Engineer: The target is tRNA1(Val) (adenine(37)-N6)-methyltransferase from Bacteroidota, possibly one domain of it: MKNALFRFKQFQIDQSKSAMKIGTDGVLLGAWTSVNSKPKTILDIGSGTGLIALMLAQRTASPIIKAIEIEEDAAAEAAANFKDSPWSDRLELIHADILNYTQKSIETFDLIVSNPPFFTAPFKVSEDSRSTARDNNHLPYEDLFSCVDQLLNAAGSFSMVCPFEYRNMLVKLGLEQNLHIVQELHVKGTSMSSFKRILMRFEKTKSSLLTEELILEESRHQRTSEHQQLVQDFYL

The starting design is an 83-residue minibinder: MSRELTPAERRIYRAFERRLEGMNAEQLNAYFIAFHRANEDADSEAERTRIAIFIDAYLAIYRAHRRRERRRRRGRGRRGRRR

In silico complex, binder last:
């Protein structure tokens, strides 16, 4: 049996039922996402285990942190992880399809975050609801940005992580939905390696783009000072 | 890509264009997923550059496909009834 429990400094995550396990990408996004605006409403789209929502609960005083997950077992697991956390009174799991939620919701959010699966197609195949094989791993990027446009308030921000090669495609798809990249973090494993990941922040108002770089390790199993500072409040 | 492609990279781009040309939206979506799954272990700069070139070609082809679909829908039957 796989090790189901992952412990952080202030919370833990049972991931026995989730198809997608905790990885570096989710922790980087949860730690890097700006909370300087002191958001009052936060949405995690495709939450999986609830990792990013839990990290944002630790980092903010936001009274409302919602996480949406379409897969039933993962949703139940995330809900249990929220209940077991110190912030259970501010965390809510919504077991739903984000497309349906968006159509019905009158809520907007100050901060939206998503760590979508990397094998996600950029465009939907058909408008028919039955033609798309959707779970939290397969929401097309075009649909993700459309939902974000509808759910994000005018002064809010959206943050995501993806493979570095997707940067130009995602900047274009975001712009088609009135979402402007304003910050990005280029991530590579060592100073000698190529960039593998990019974290991006979008806003509804264009501003000067801030581009930064993160190198994860000085050497095998030795985090750079910048990486350690980013994640030190989380990893044991 | 934000930079000008080398001649070798441009040949790669055109090869992807030819491969994707004529695919419908369902085929394009399936090809995108299969391509990334087959290349999930890519680690070298050359391999990652090839992926970036594929994404650029794919986006161009998909957008051209959508423009053709919009023209077909608009042009059907309307021109013949004016004046």
């Amino acid at each position: 049996m796989k090790n189901a429990l992952f412990r952080f400094k202030q919370f833990q995550i049972d991931q026995s039922k989730s198809a997608m396990k905790i990885g570096t990408d989710g922790v980087l996004l949860g730690a890097w996402t700006s909370v300087n605006s002191k958001p009052k409403t936060i949405l995690d789209i495709g939450s999986g285990t609830g990792l990013i929502a839990l990290m944002l609960a630790q980092r903010t005083a936001s009274p409302i942190i919602k996480a949406i997950e379409i897969e039933e077992d993962a949703a139940a697991e995330a809900a249990a992880n929220f209940k077991d956390s110190p912030w259970s009174d501010r965390l809510e799991l919504i077991h739903a399809d984000i497309l349906n939620y968006t159509q019905k919701s009158i809520e907007t959010f100050d901060l939206i975050v998503s760590n979508p699966p990397f094998f996600t197609a950029p465009f939907k195949v058909s408008e028919d609801s039955r033609s798309t094989a959707r779970d939290n791993n397969h929401l097309p990027y075009e649909d993700l940005f459309s939902c974000v446009d509808q759910l994000l308030n005018a002064a809010g921000s959206f943050s995501m992580v993806c493979p570095f090669e997707y940067r130009n495609m995602l900047v274009k798809l975001g712009l088609e939905q009135n979402l402007h990249i304003v910050q990005e973090l280029h991530v590579k494993g060592t100073s000698m390696s190529s960039f593998k990941r990019i974290l991006m922040r979008f806003e509804k108002t264009k501003s000067s783009l801030l581009t930064e770089e993160l190198i994860l390790e000085e050497s095998r199993h030795q985090r750079t000072s910048e990486h350690q500072q980013l994640v030190q409040d989380f990893y044991l | 890509m934000s930079r000008e492609l080398t001649p070798a990279e441009r040949r790669i781009y055109r090869a992807f264009e030819r491969r994707l040309e004529g695919m419908n939206a369902e085929q394009l979506n399936a090809y995108f997923i299969a391509f990334h799954r087959a290349n999930e272990d890519a680690d070298s700069e050359a391999e990652r550059t090839r992926i970036a070139i594929f994404i650029d070609a794919y986006l161009a082809i998909y957008r051209a496909h959508r423009r053709r679909e919009r023209r077909r829908r608009r042009g059907r039957g309307r021109r013949g009834r004016r004046r």

How does it sit?

Analyst: All structures and binding effects here are computed, and none is measured in a laboratory. The binder's second helix lies along the target loop from Phe119 to Val125. Its third helix meets that loop and the target helix bearing Glu165, Tyr166 and Met169. Binder Asp43, Arg48, Arg63 and Arg66 form salt bridges with target Lys196, Glu165, Glu176 and Glu142, respectively. Every swap is in the binder, and every residue numbered above 100 is the target's.

Engineer: The first trial is Ile33Phe+Arg66Trp. Ile33, in the second helix, touches Ala121, while Arg66, in the third, pairs with Glu142. What happens?

Analyst: It comes out behind in the prediction, so the starting design remains the reference, our best so far. No reliable placement emerges. Tryptophan cannot form a salt bridge, but either swap could be responsible.

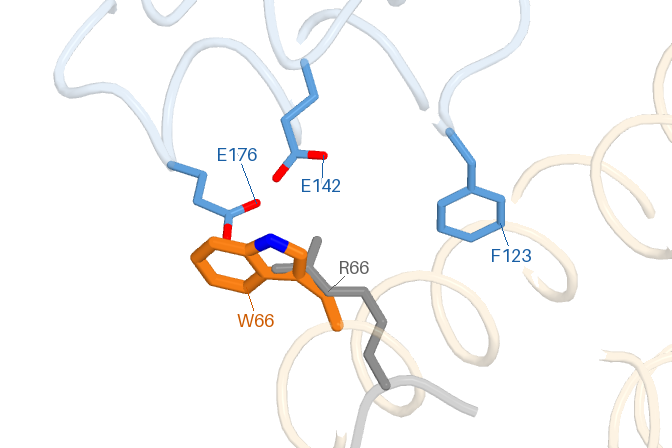
Arg66Trp near target Phe123, Glu142 and Glu176, with the old side chain gray, the new one orange and target residues blue. Each close-up shows one of several predicted models, with close polar atoms joined by dashes; only those that persist from model to model count as bonds in the text.

Engineer: And Tyr62Phe? This third-helix tyrosine rests against Phe123 and hydrogen-bonds to the Lys124 backbone.

Analyst: That is expected to enhance affinity greatly, and it becomes the reference. Phe62 keeps the ring contact, while Arg66 now reaches Phe123 and takes over the Lys124 bond. Removing the hydroxyl probably lets the arginine settle against the loop.

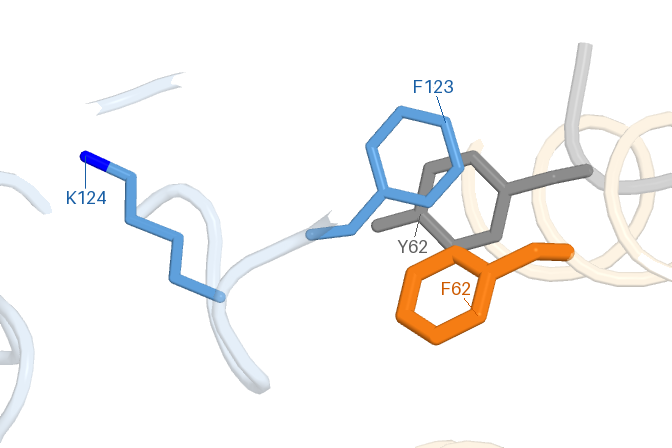
Tyr62Phe beside target Phe123 and Lys124.

Engineer: What about Phe32Ala+Tyr58Trp? Phe32, in the second helix, contacts Ala121, Pro122, Tyr166 and Met169. Tyr58, in the third, meets Pro122 and Phe123.

Analyst: The pair comes out far behind in the prediction, with no trustworthy bound structure. Alanine may leave a hydrophobic gap, or tryptophan may crowd the loop.

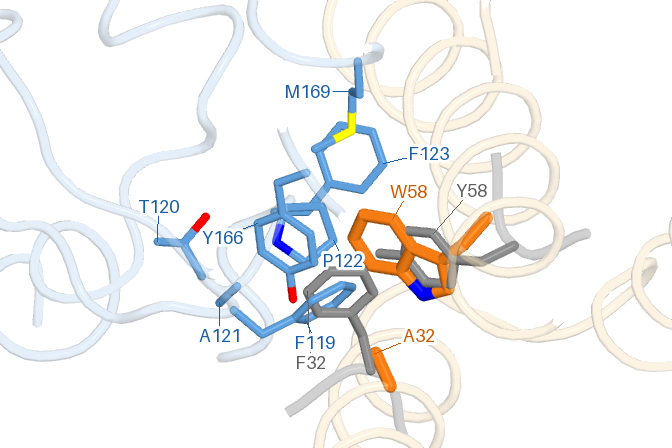
Phe32Ala+Tyr58Trp among target Pro122, Phe123, Tyr166 and Met169.

Engineer: Ile51Ala shortens a third-helix side chain lying against Glu165. How does it fare?

Analyst: Predicted affinity is about unchanged, and the reference stays. Alanine still touches Glu165, although Arg48 no longer rests against it. The extra bulk of isoleucine seems dispensable.

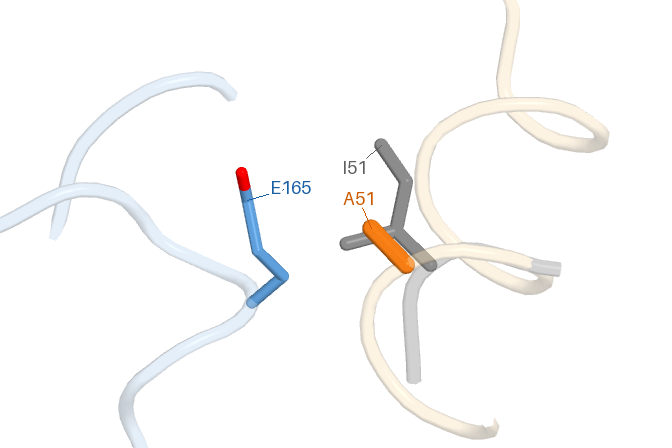
Ile51Ala next to target Glu165.

Engineer: In Phe35Tyr+Arg66Lys, second-helix Phe35 has no lasting target contact. Arg66 touches Phe123, bonds to the Lys124 backbone and pairs with Glu127 and Glu142.

Analyst: These swaps are expected to reduce affinity. Tyr35 finds no steady partner, and Lys66 retains only the Glu142 bridge. Lysine keeps the charge but lacks arginine's broad, flat hydrogen-bonding group, which may explain the loss, though its effect isn't isolated.

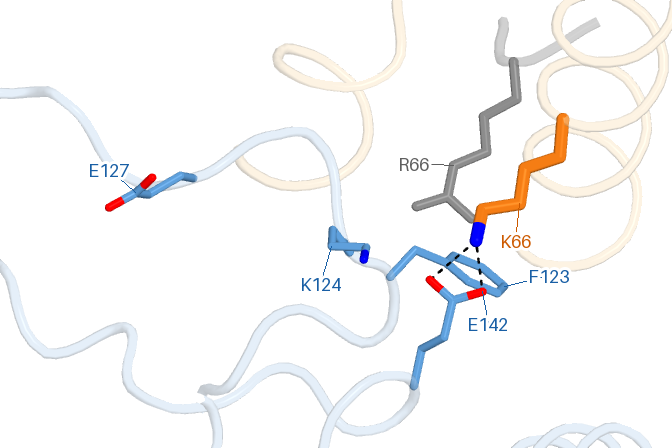
Arg66Lys with target Phe123, Lys124, Glu127 and Glu142.

Engineer: How about Ala25Gly+Arg63Asn? Ala25, in the second helix, touches Val125. Arg63, in the third, pairs with Glu176 but sits near positively charged Lys172.

Analyst: The prediction puts it behind. Gly25 only grazes Val125, Asn63 only brushes Phe123, and Arg66 loses its Lys124 bond. Losing the salt bridge may outweigh any relief from repulsion, and glycine may loosen the helix.

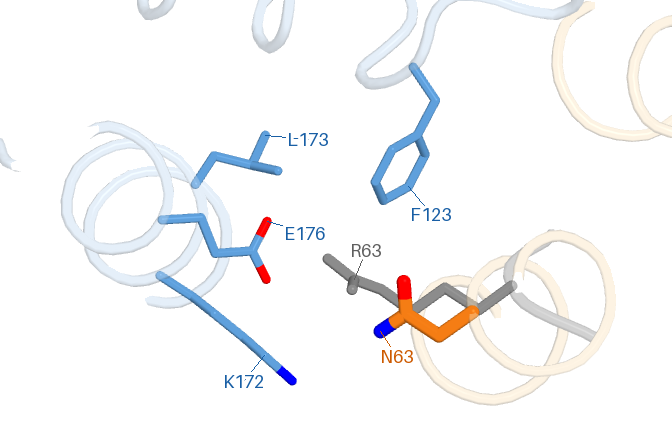
Arg63Asn near target Phe123, Lys172 and Glu176.

Engineer: Asp41Pro+Arg66Tyr changes a binder loop residue with no steady target partner, plus the arginine linking Phe123, Lys124, Glu127 and Glu142.

Analyst: A large reduction in affinity is expected. The placement is uncertain, so contacts cannot explain it. Tyrosine gives up the positive charge, while proline could distort the binder's loop.

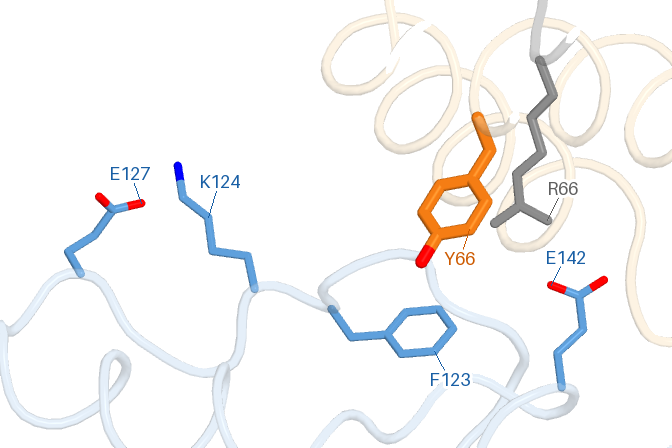
Arg66Tyr among target Phe123, Lys124, Glu127 and Glu142.

Engineer: What of Ile33Val+His36Gly? In the reference, both second-helix residues touch Phe119, and His36 also meets Tyr166.

Analyst: This comes out ahead in the prediction, and both swaps carry forward. Val33 contacts Phe119 and Ala121, while Gly36 hardly reaches the target. Smaller side chains may help the helix fit against the loop, but neither swap can take the credit alone.

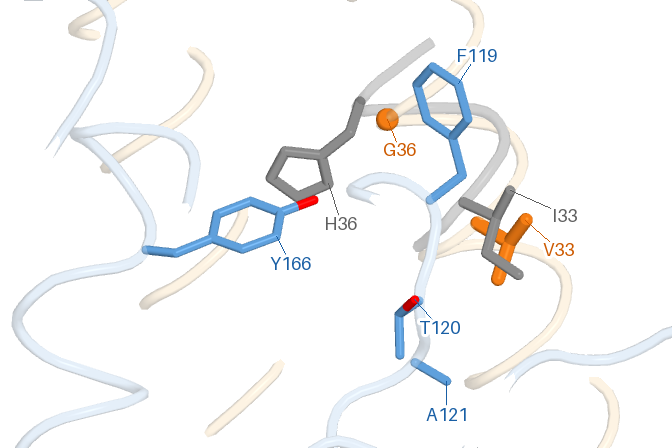
Ile33Val+His36Gly beside target Phe119, Ala121 and Tyr166.

Engineer: Next is Asn29Met. This second-helix asparagine touches Ala121 and hydrogen-bonds to the Phe123 backbone.

Analyst: It is expected to reduce affinity sharply. Methionine lies against Ala121, Lys124 and Val125, but the hydrogen bond is gone. Nonpolar contact apparently cannot replace an amide that satisfies the loop's backbone.

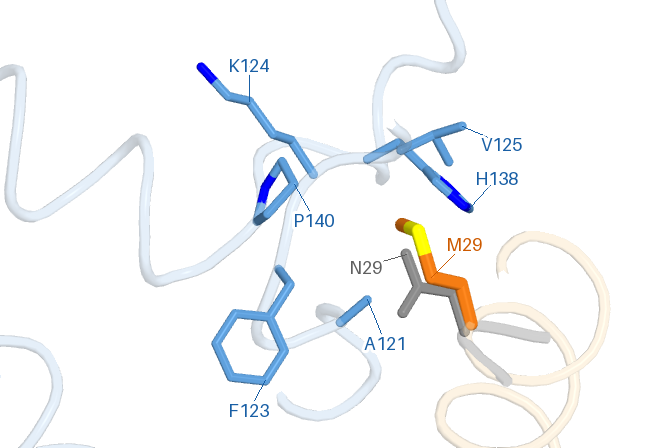
Asn29Met with target Ala121, Phe123, Lys124 and Val125.

Engineer: And Gly36Met+Ile51Ala? Gly36 skims Phe119 and Tyr166, and Ile51 leans on Glu165.

Analyst: The prediction is roughly level, so neither is kept. Met36 contacts Phe119, Glu165 and Tyr166, and Ala51 still meets Glu165. Since Ile51Ala alone is neutral in the earlier design, filling the space at position 36 seems to add little.

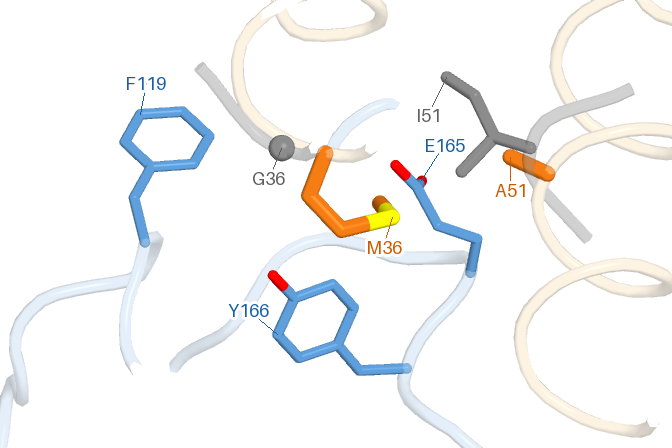
Gly36Met+Ile51Ala near target Phe119, Glu165 and Tyr166.

Engineer: Leu59Tyr+Phe62Tyr alters the third helix, where both old residues touch Phe123 and Leu59 also touches Met169. What follows?

Analyst: Together they come out behind in the prediction. Tyr59 meets Met169, Lys172 and Leu173 and hydrogen-bonds to Glu176. Tyr62 stays against Phe123, but Arg66 loses its hold on Phe123 and Lys124, suggesting that the restored hydroxyl gets in its way.

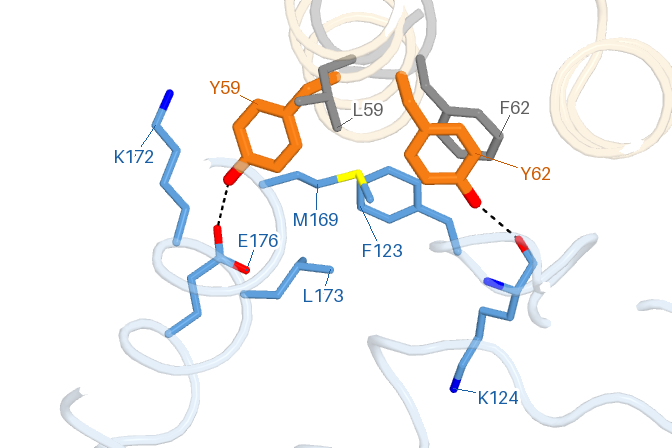
Leu59Tyr+Phe62Tyr among target Phe123, Met169, Lys172, Leu173 and Glu176.

Engineer: What about Glu26Arg+Phe62Tyr? Glu26, in the second helix, rests on Val125, and Phe62 on Phe123.

Analyst: That lands far behind in the prediction. Arg26 scarcely reaches Val125. Tyr62 keeps Phe123 and bonds to the Lys124 backbone, while Arg66 loses both contacts. Competition for that backbone is plausible, though Arg26 may contribute.

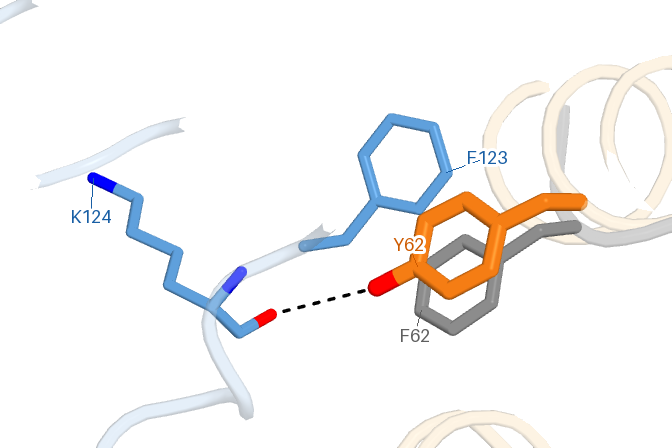
Phe62Tyr beside target Phe123 and Lys124.

Engineer: Then comes Ile55Val+Leu59Tyr, in the third helix. Ile55 contacts Glu165, Tyr166 and Met169, and Leu59 contacts Phe123 and Met169.

Analyst: The pair is expected to enhance affinity and becomes the reference. Val55 keeps Tyr166 and Met169, while binder Ala52 now meets Glu165. Tyr59 spans Phe123, Met169, Lys172 and Leu173 and hydrogen-bonds to Glu176, and Arg48 gains a bond to the Lys196 backbone. A ring with a polar tip seems suited to this partly nonpolar, partly charged patch, although valine's share is unresolved.

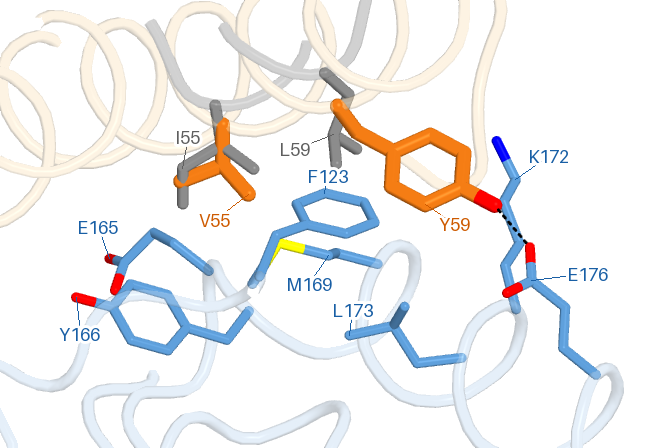
Ile55Val+Leu59Tyr with target Phe123, Tyr166, Met169, Leu173 and Glu176.

Engineer: How does Phe62Tyr fare alone on this reference, where Phe62 still touches Phe123?

Analyst: Affinity is expected to fall. Tyr62 adds contact with Leu173 and a hydrogen bond to Glu142, but Arg63 leaves Phe123, and Arg66 loses its Lys124 bond and its packing against Glu127. The hydroxyl appears to cost its neighbors more than it contributes.

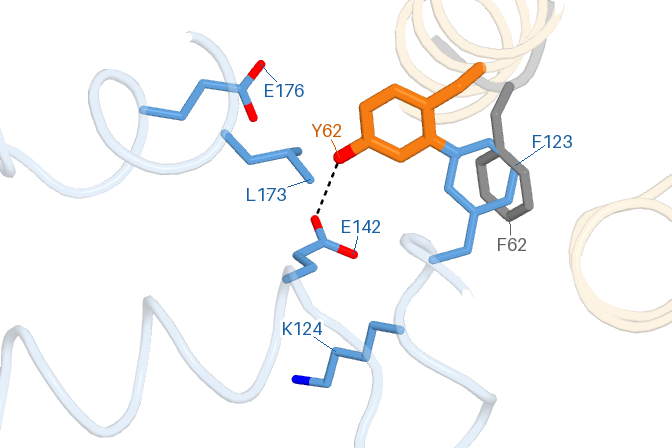
Phe62Tyr near target Phe123, Lys124, Glu142 and Leu173.

Engineer: And Glu26Arg+Arg37Lys? These second-helix residues touch Val125 and Phe119, respectively.

Analyst: They come out about even in the prediction, leaving the reference in place. Arg26 trades Val125 for a salt bridge with Asp135, and Lys37 keeps Phe119. The new bridge may merely offset what is lost.

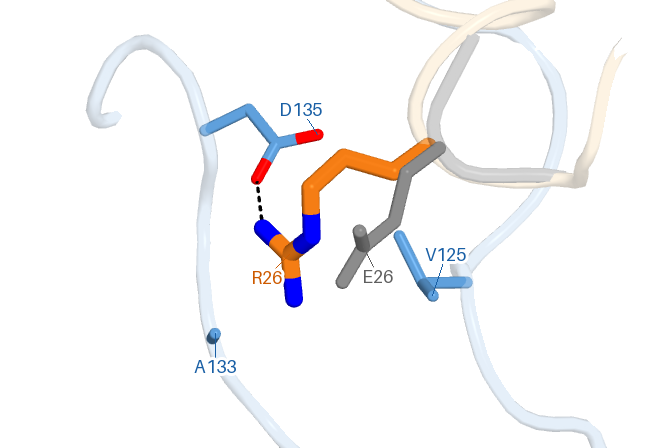
Glu26Arg among target Val125, Ala133 and Asp135.

Engineer: What does Glu26Arg+Phe62Tyr do on this reference, starting again from contacts with Val125 and Phe123?

Analyst: It comes out behind in the prediction. Arg26 pairs with Asp135, and Tyr62 touches Phe123 and Leu173 and bonds to Glu142. Binder Leu28 and Asn29 gain contact with Phe123, but Tyr59 and Arg63 lose it, and Arg48 loses its Lys196 backbone bond. Given its effect alone, Tyr62 is the likelier cause.

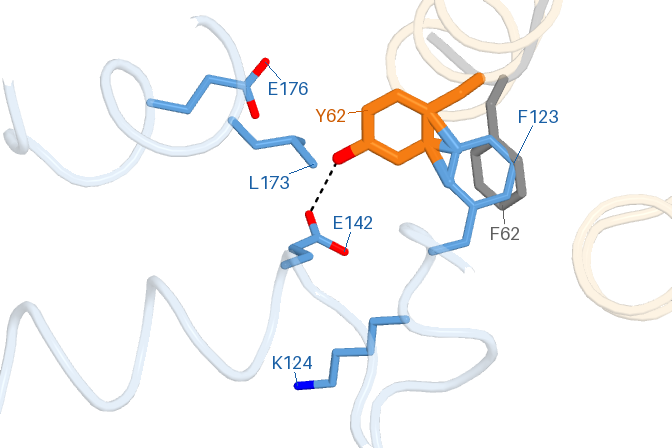
Phe62Tyr with target Phe123, Glu142 and Leu173.

Engineer: And Asn29Met on this reference? Asn29 still touches Ala121 and bonds to the Phe123 backbone.

Analyst: The prediction places it far behind. The binder adopts a different pose, with Met29 against the target's Ile70. This suggests that asparagine's backbone bond helps hold the binder in position.

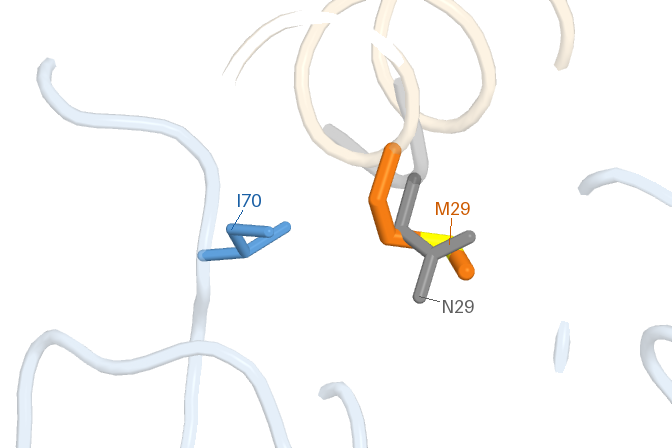
Asn29Met near target Ile70, with the old binder laid onto the new pose.

Engineer: Which design is best overall?

Analyst: The one carrying Ile33Val+His36Gly+Ile55Val+Leu59Tyr+Tyr62Phe. It comes out far ahead of the start in the prediction, with a confidently modelled interface. Its sequence is: MSRELTPAERRIYRAFERRLEGMNAEQLNAYFVAFGRANEDADSEAERTRIAIFVDAYYAIFRAHRRRERRRRRGRGRRGRRR

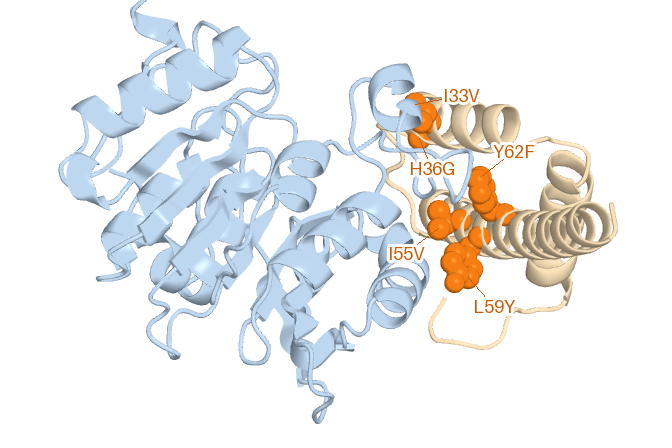
The whole final complex, with the target pale blue, the binder pale orange and side chains that differ from the start as orange spheres.

Engineer: So what does this target want from a binder?

Analyst: The predictions favor a close fit to the loop around target Phe123, with nonpolar side chains against its rings and polar groups meeting its backbone. The clearest binder preferences are asparagine at 29 and phenylalanine at 62, which seems to leave Arg66 room to reach Lys124 and the nearby glutamates.

Paired swaps give less certain support for keeping Phe32, Tyr58, Arg63 and Arg66, and for combining Val33 with Gly36 and Val55 with Tyr59, whose ring links the loop to the target helix. Position 51 tolerates alanine, and 26, 36 and 37 appear to allow some variety.

The predictions argue against methionine at 29, tyrosine at 62 and, more tentatively, any of the tested replacements for Arg66. New contacts seem a poor trade when they displace existing ones with the target loop.